Biochemist: The target is a GCN5 family acetyltransferase from Streptomyces, or possibly one domain of it: MALRDETLTRTRQASPDDLWPVNELHERCSARSRLLRYQRAKDRLTEREWRLLSDPARGWTFLTHPKDASDHIIGITHLMRLPDEPGAVELAMLVEDAWQSKGLGTALTLRAVALAQATGQHTLMASVLAVNHRALALVRRVCPSCTVAEGGERTFRMRL

The starting binder is a nanobody, numbered sequentially along its chain: QVQLVESGGGVVQTGDSLMLSCTVSGHISSILGVGWFRQTPRKQREFVAAIDSSDGLEIYGNSVKGRFTVSRDNAKNMVYLRMNSLKPEDTAVYFCAVRLFFFGSYYSPGGYGYWGQGTQVTVSS

This is the structural model for those sequences.
């Protein structure tokens, strides 16, 4: 995948063995990027959390890296099943600060939507803090008709 | 499957303390946390408190911060809500639920599932 600055990236499915490079990404992220992603202070993922996030029965987790640096993870995309709502998935992303604002988040979101459609999901949702202006703008570009709820946090639902 | 059962509700006076319990059973290893919500007639469920299963982070709603404490006993698979300095506006049915989303708000009922049946707390003047 080519970014806005023409840098090439690749995206692959995560495995349980990827915890170390995933936590290297967290370390390079600013505390604010992690706060906006997790809606709490969070420095790294535990082995238990990563096992749950990388379990294919729970959904899809993808790791993005520069084409020539496969161990340098710059982004994580999660598309996770909602246990109470079959056919619904939740989208979340973390992108390293230095790699933000290059079109990567939009491209990964569009690929996640396509995957949800190809796998027969009927709803994609995301929860975004009201102060996360970059993510709010991205969601509005991808889904201008999305349903929005809550004040300090916005929950978006897209019919697929 | 996970099942949750609340207990410990009752009628108390303003200023009293009360402790609610949430017993968690089933496939406990798949849960991300437990949250407490409360509901009065004709209102949506209000977030009260939650505890994260991974690191024990405690999260509180603004109306209860400083008065309520959430805690967990992993050996007994129980989550507790200790409510101090109770006020008449704390009167509600209290529910516990499993946090199922890594990504969504701790505060929204939509991020939770396997809701218990609820326990009534009534705070008299």

Structural biologist: None of these binders has been made or tested, so every structure and outcome is a computed prediction.

Biochemist: True or false: Y114L is predicted to cost the binder some binding.

Structural biologist: True, it loses binding. Y114, in CDR3, only grazes the target's loop residues P83 and D84, yet with leucine the complex cannot be modelled reliably. Such light contact doesn't explain the loss.

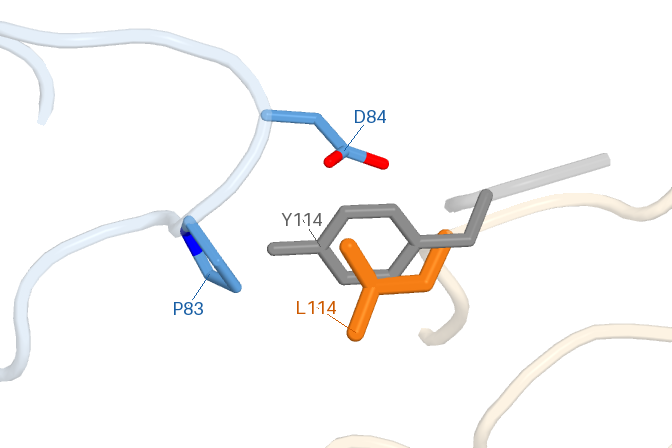
Y114L near target P83 and D84, with the old side chain gray, the new one orange and target residues blue. Only one of the repeated predictions is pictured each time, with dashes for its possible hydrogen bonds; some don't hold up in repeat predictions, and the text doesn't count them.

Biochemist: Would you label S53D a predicted gain, a loss or neutral?

Structural biologist: Neutral. The CDR2 serine brushes target R48, and aspartate forms a salt bridge with it. Meanwhile, binder F103 loses contact with target L53, which may offset the new charge pair. We keep serine.

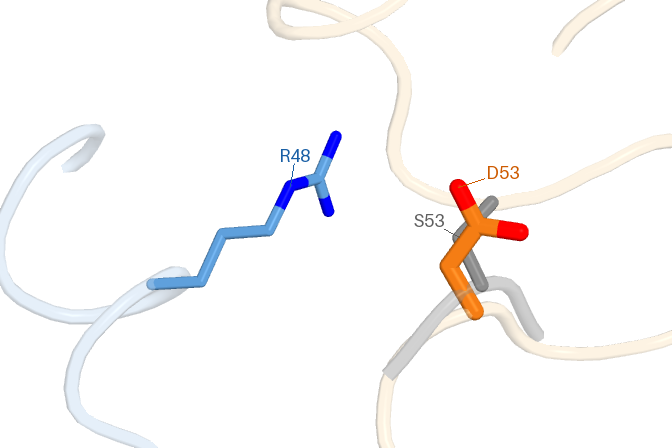
S53D beside target R48.

Biochemist: Is D52N with F103E a predicted upgrade over the parent sequence?

Structural biologist: No, a large downgrade, with no dependable binding pose. In CDR2, D52 forms a salt bridge with target R40, though it lies near the like-charged E49. In CDR3, F103 nestles among target R37, L53, H78, M80, E90 and A92. Burying a carboxylate there, beside E90, is probably costly, but asparagine also removes the charge that pairs with R40, so either could be responsible.

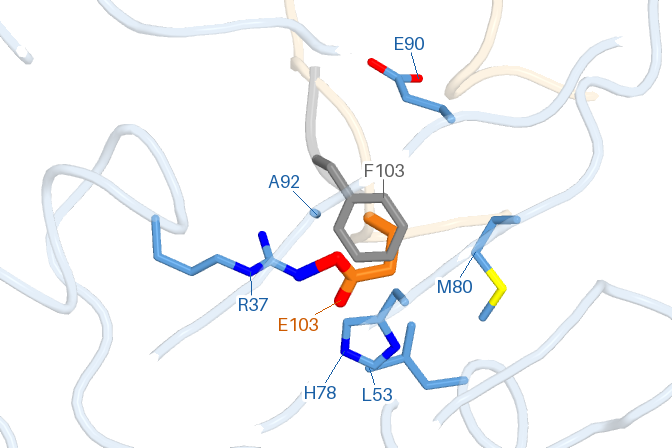
F103E among target R37, L53, H78, M80, E90 and A92.

Biochemist: True or false: F102L would weaken predicted binding.

Structural biologist: True. This CDR3 phenylalanine rests against E49, L52 and L53 on a target helix, and the leucine variant has no reliable pose. Hydrophobicity alone seems insufficient; the patch may need the broad, flat ring.

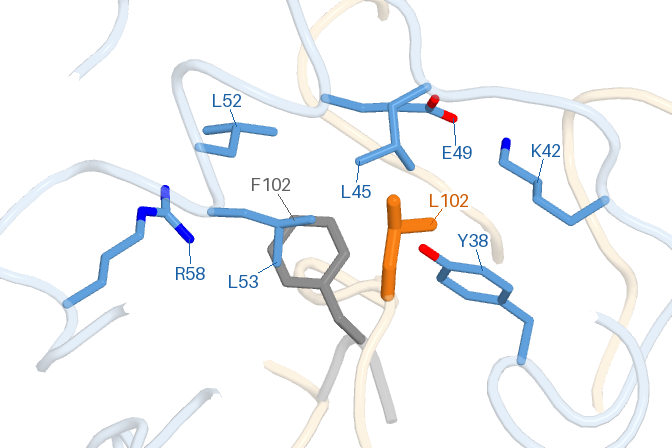
F102L with nearby target residues, including E49, L52 and L53.

Biochemist: Gain, loss or neutral for G104V in the predictions?

Structural biologist: Gain. The CDR3 glycine makes a backbone hydrogen bond to target E90, whereas valine lightly touches Q39, E90, S127 and E153. That bond goes, as does one from binder S105 to target E153, so the contacts don't readily explain the improvement. Valine may stiffen the loop or fill a little space. It joins the parent sequence.

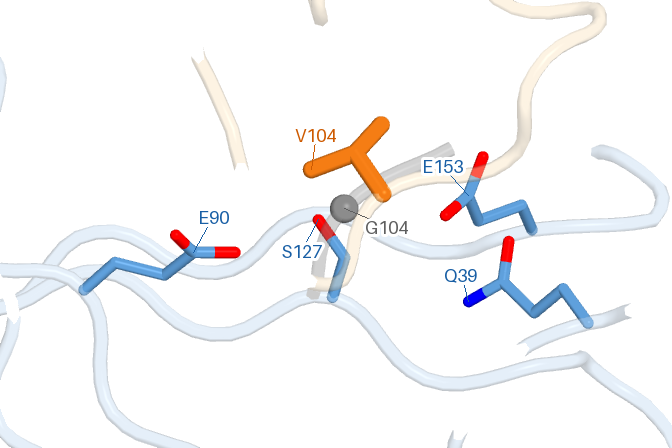
G104V among target Q39, E90, S127 and E153.

Biochemist: Do the predictions make S54Q plus Y106M an upgrade?

Structural biologist: No, a downgrade. At CDR2 position 54, glutamine leans on target E49 just as serine does. In CDR3, methionine keeps the tyrosine's packing against target R40 but loses its hydrogen bond. Binder S29 and I31 also lose their backbone bonds to target R48, and although binder S105 gains contact with target Q39, binder R99 comes near the like-charged R40. The pair seems to unsettle the wider interface, but I can't separate their effects.

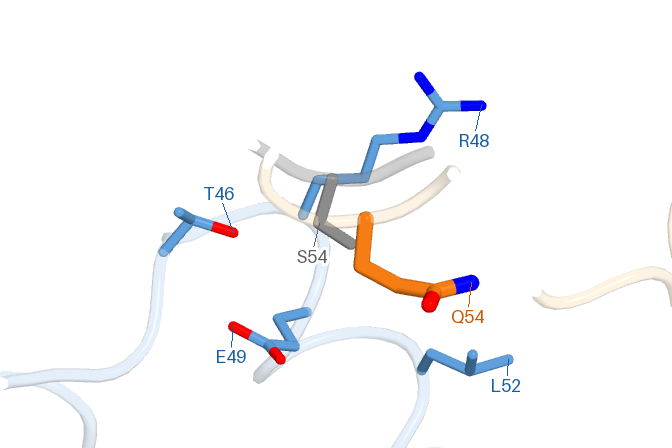
S54Q near target T46, R48, E49 and L52.

Biochemist: True or false: S29D together with Y114Q is expected to sacrifice some binding.

Structural biologist: False; it gains binding. In CDR1, aspartate keeps the serine's backbone hydrogen bond to target R48. At 114, tyrosine skims target P83 and D84, and glutamine skims only D84. A negative charge near R48 might help, as might a polar residue beside D84, but the contacts change little and neither substitution can take the credit alone. Both go forward.

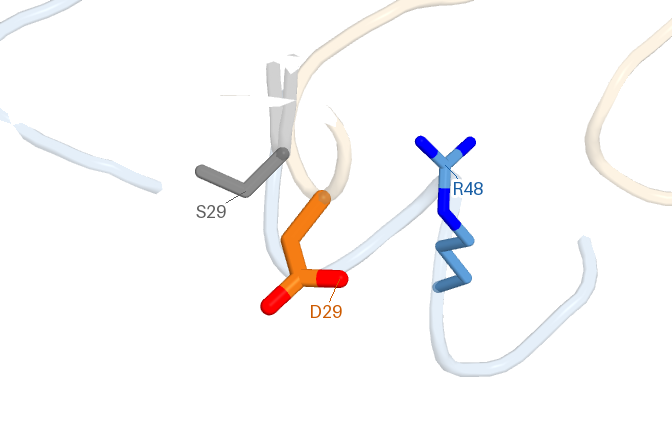
S29D beside target R48.

Biochemist: How would you label the predicted binding of S105N?

Structural biologist: Loss. In the parent sequence, the backbone of this CDR3 serine hydrogen-bonds to target Q39 and E153. Asparagine presses against both and bonds to E153, but the backbone bonds disappear, along with one from binder S54 to target R48. The larger side chain may keep the backbone from settling close.

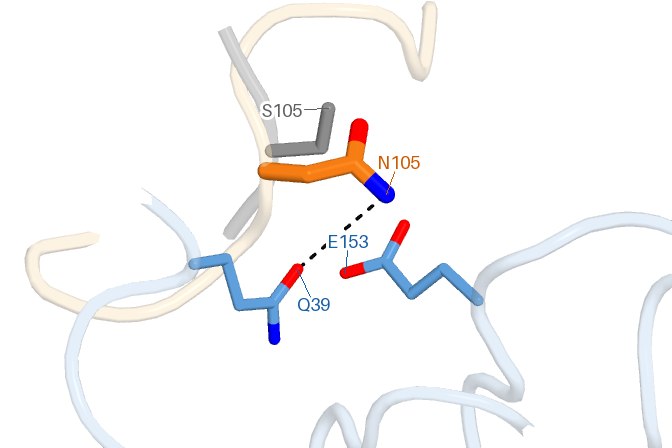
S105N with target Q39 and E153.

Biochemist: Is the candidate with L57S and F102R expected to be an upgrade?

Structural biologist: No, a severe downgrade, and its placement on the target is uncertain. Serine shortens the CDR2 side chain that lies against target R40, while arginine replaces the ring covering target E49, L52 and L53. A charge probably suits those leucines poorly, though either substitution could contribute.

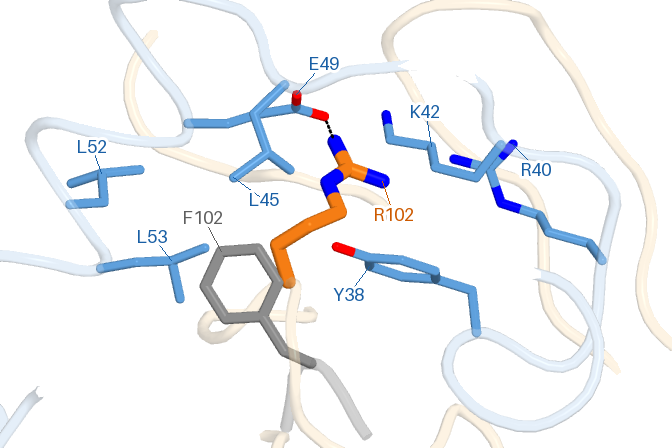
F102R with surrounding target residues, including E49, L52 and L53.

Biochemist: True or false: V104I gives up some predicted binding.

Structural biologist: True. Valine sits lightly among target Q39, E90, S127 and E153. Isoleucine presses more firmly on E90, but binder F101 loses its own contact with that residue. Since valine beats both glycine and isoleucine, the space seems to suit a small branched side chain and little more.

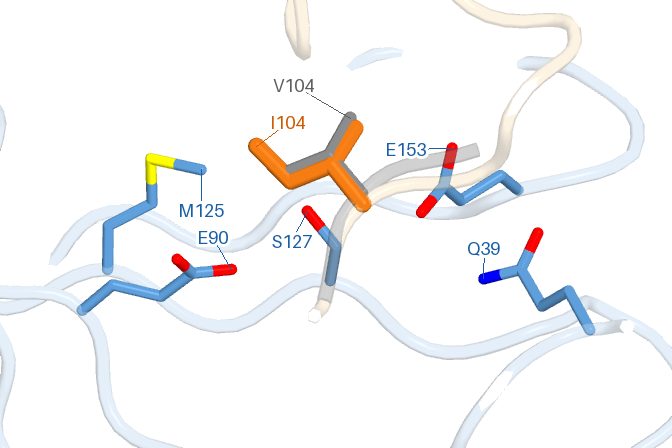
V104I among target Q39, E90, M125, S127 and E153.

Biochemist: Is L100V modelled as a gain, a loss or neutral?

Structural biologist: A loss. The CDR3 leucine lies against target P83 and D84, while the shorter valine reaches only P83. Giving up D84 with nothing in return may be the cost.

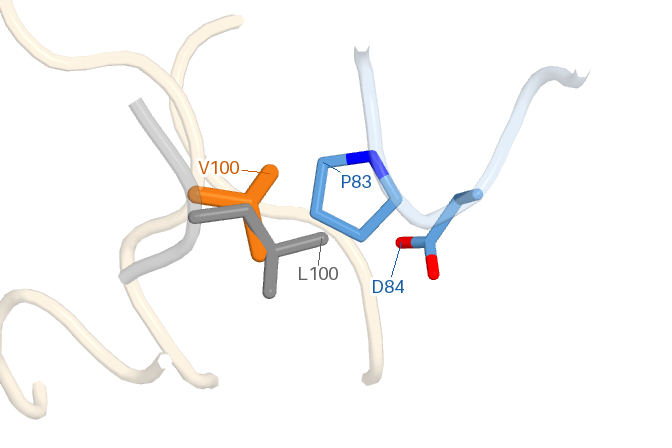
L100V beside target P83 and D84.

Biochemist: Does I28W upgrade predicted binding?

Structural biologist: No, it downgrades it. Isoleucine and tryptophan alike make only glancing contact with target R48 from CDR1, and binder S54 loses its hydrogen bond to that arginine. The bulky ring gains no new surface and may disturb the neighboring loops.

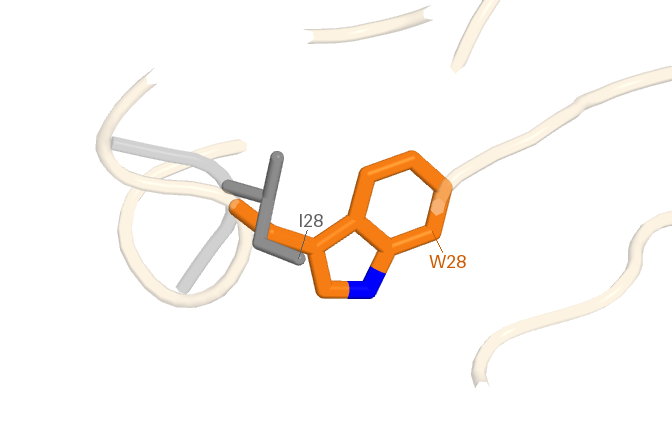
I28W, with no target residue close enough to be drawn.

Biochemist: True or false: L100S would cost some binding in the model.

Structural biologist: False; binding is about the same. Serine trades the leucine's packing against target P83 and D84 for a hydrogen bond to D84, and binder S30 gains one to target R58. Set beside valine, this suggests that engaging D84 matters more than being hydrophobic. Leucine stays.

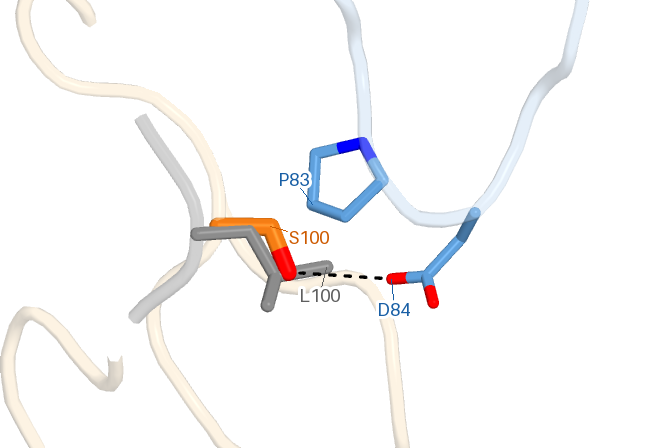
L100S beside target P83 and D84.

Biochemist: Which predicted label fits I31W: gain, loss or neutral?

Structural biologist: Loss. This CDR1 position bonds to target R48 through its backbone, with either side chain. Binder V104 gains contact with target S127, but binder S54 again loses its bond to R48. The added bulk may upset how the loops meet that arginine.

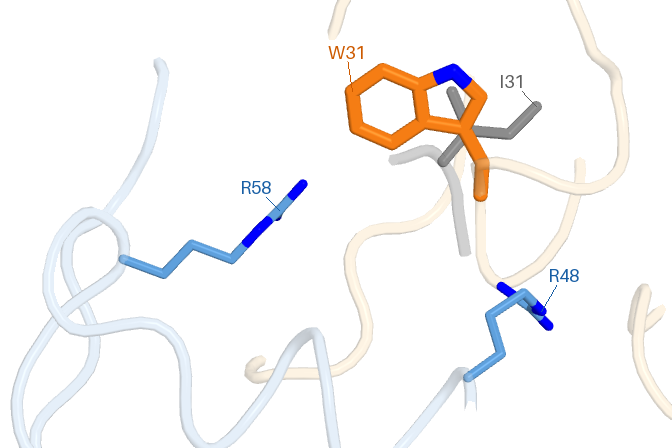
I31W near target R48 and R58.

Biochemist: Is L57Y an upgrade in the predictions?

Structural biologist: Yes, and it enters the parent sequence. Both leucine and tyrosine lie against target R40, so the partner is unchanged. An aromatic ring can interact favorably with arginine's flat, positively charged end, which plausibly accounts for the gain.

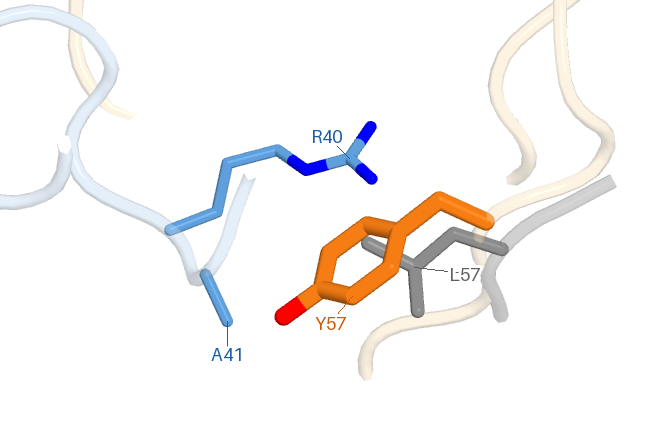
L57Y beside target R40 and A41.

Biochemist: True or false: D55T with L100R is predicted to lose binding.

Structural biologist: True, by a wide margin. In CDR2, D55 forms salt bridges with target R40 and K42, despite the nearby E49; threonine merely rests against E49. At 100, arginine keeps the leucine's contact with target D84, loses P83 and forms salt bridges with D84 and E85, but approaches the positive R157. Binder F102 also slips off target L52 and M80, and binder S54 loses its bond to target R48. The new charge pairs apparently can't compensate, though the blame can't be assigned to one substitution.

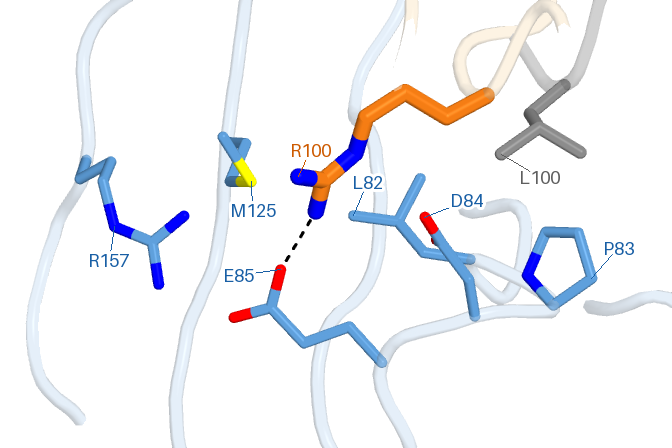
L100R among target L82, P83, D84, E85, M125 and R157.

Biochemist: Label the predicted effect of F101K: gain, loss or neutral?

Structural biologist: Gain. The CDR3 phenylalanine contacts target L82, E90 and M125. Lysine keeps L82 and M125 and adds a salt bridge to E85, although it too comes near R157. Binder F103 gains contact with target M80 and L91, and binder S105 adds a hydrogen bond to target E153. Lysine's long carbon chain probably does the packing while its tip reaches the acid. We carry it forward.

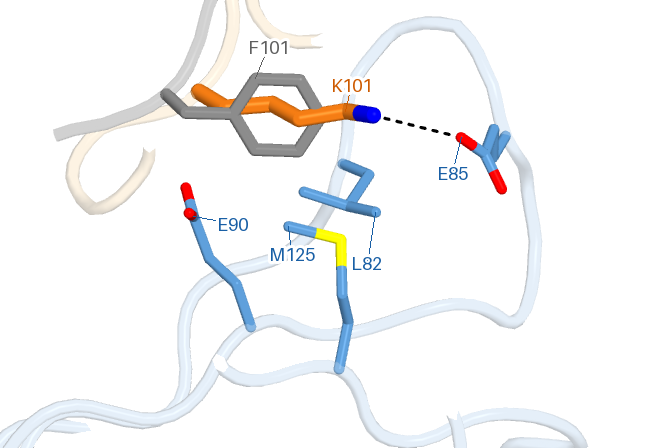
F101K among target L82, E85, E90 and M125.

Biochemist: Is F102S a predicted upgrade over the parent sequence?

Structural biologist: No, a steep downgrade. Serine keeps the backbone hydrogen bond to target E90 but loses the ring's contacts with L52, L53 and M80. Binder S54 also comes away from target R48, and binder D55 is no longer near the like-charged target E49. As with leucine, the likely problem is inadequate cover for the hydrophobic patch.

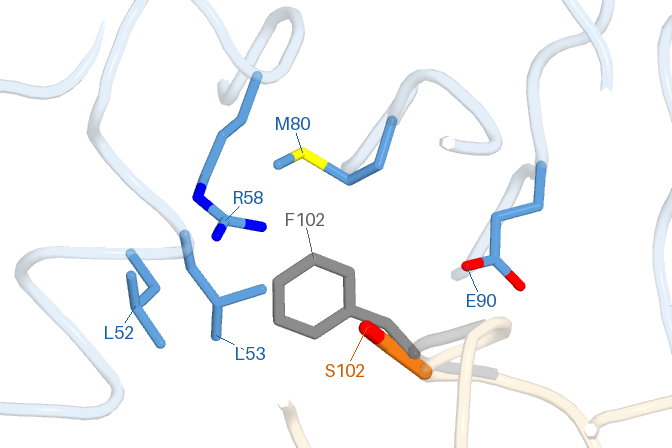
F102S near target L52, L53, R58, M80 and E90.

Biochemist: Which candidate is best overall?

Structural biologist: The one carrying S29D, L57Y, F101K, G104V and Y114Q. It is predicted to bind far better than the start, with a confidently modelled interface: QVQLVESGGGVVQTGDSLMLSCTVSGHIDSILGVGWFRQTPRKQREFVAAIDSSDGYEIYGNSVKGRFTVSRDNAKNMVYLRMNSLKPEDTAVYFCAVRLKFFVSYYSPGGYGQWGQGTQVTVSS

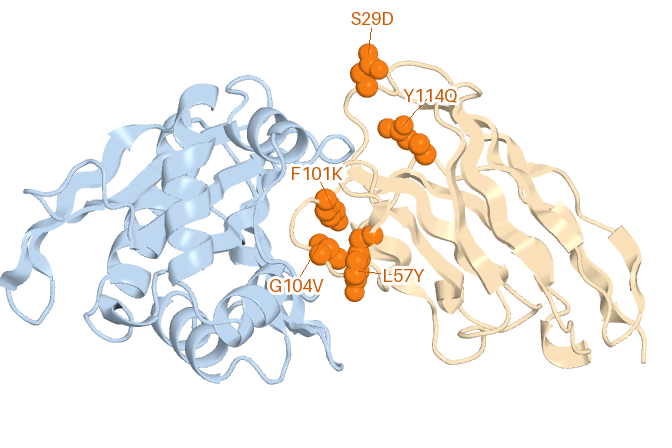
The final complex, with the target pale blue, the binder pale orange and side chains that differ from the start as orange spheres.

Biochemist: What does this target want from a binder?

Structural biologist: The predictions favor a CDR3 core of F102 and F103, whose rings cover the target surface around L52, L53, H78 and M80 while their backbones bond to E90. Beside them, they favor lysine at 101, spanning target L82 and M125 to reach E85, and a residue at 100 that engages target D84. Valine suits 104, and serine suits 105, where the backbone meets target Q39 and E153.

Around target R40, the favored arrangement has tyrosines at binder 57 and 106, with D55 pairing with both R40 and K42, though the evidence for 55 and 106 comes from paired substitutions. Target R48 is held by the backbones of binder 29 and 31 and by S54, whose hydrogen bond is missing in several candidates with weaker predicted binding.

The predictions argue against shrinking 102, enlarging 104 or 105, and putting tryptophan at 28 or 31. Candidates with a charge in place of F102 or F103 also fare badly, though each carries another substitution. Even at the edges, a new salt bridge seems most likely to help when the central rings stay seated.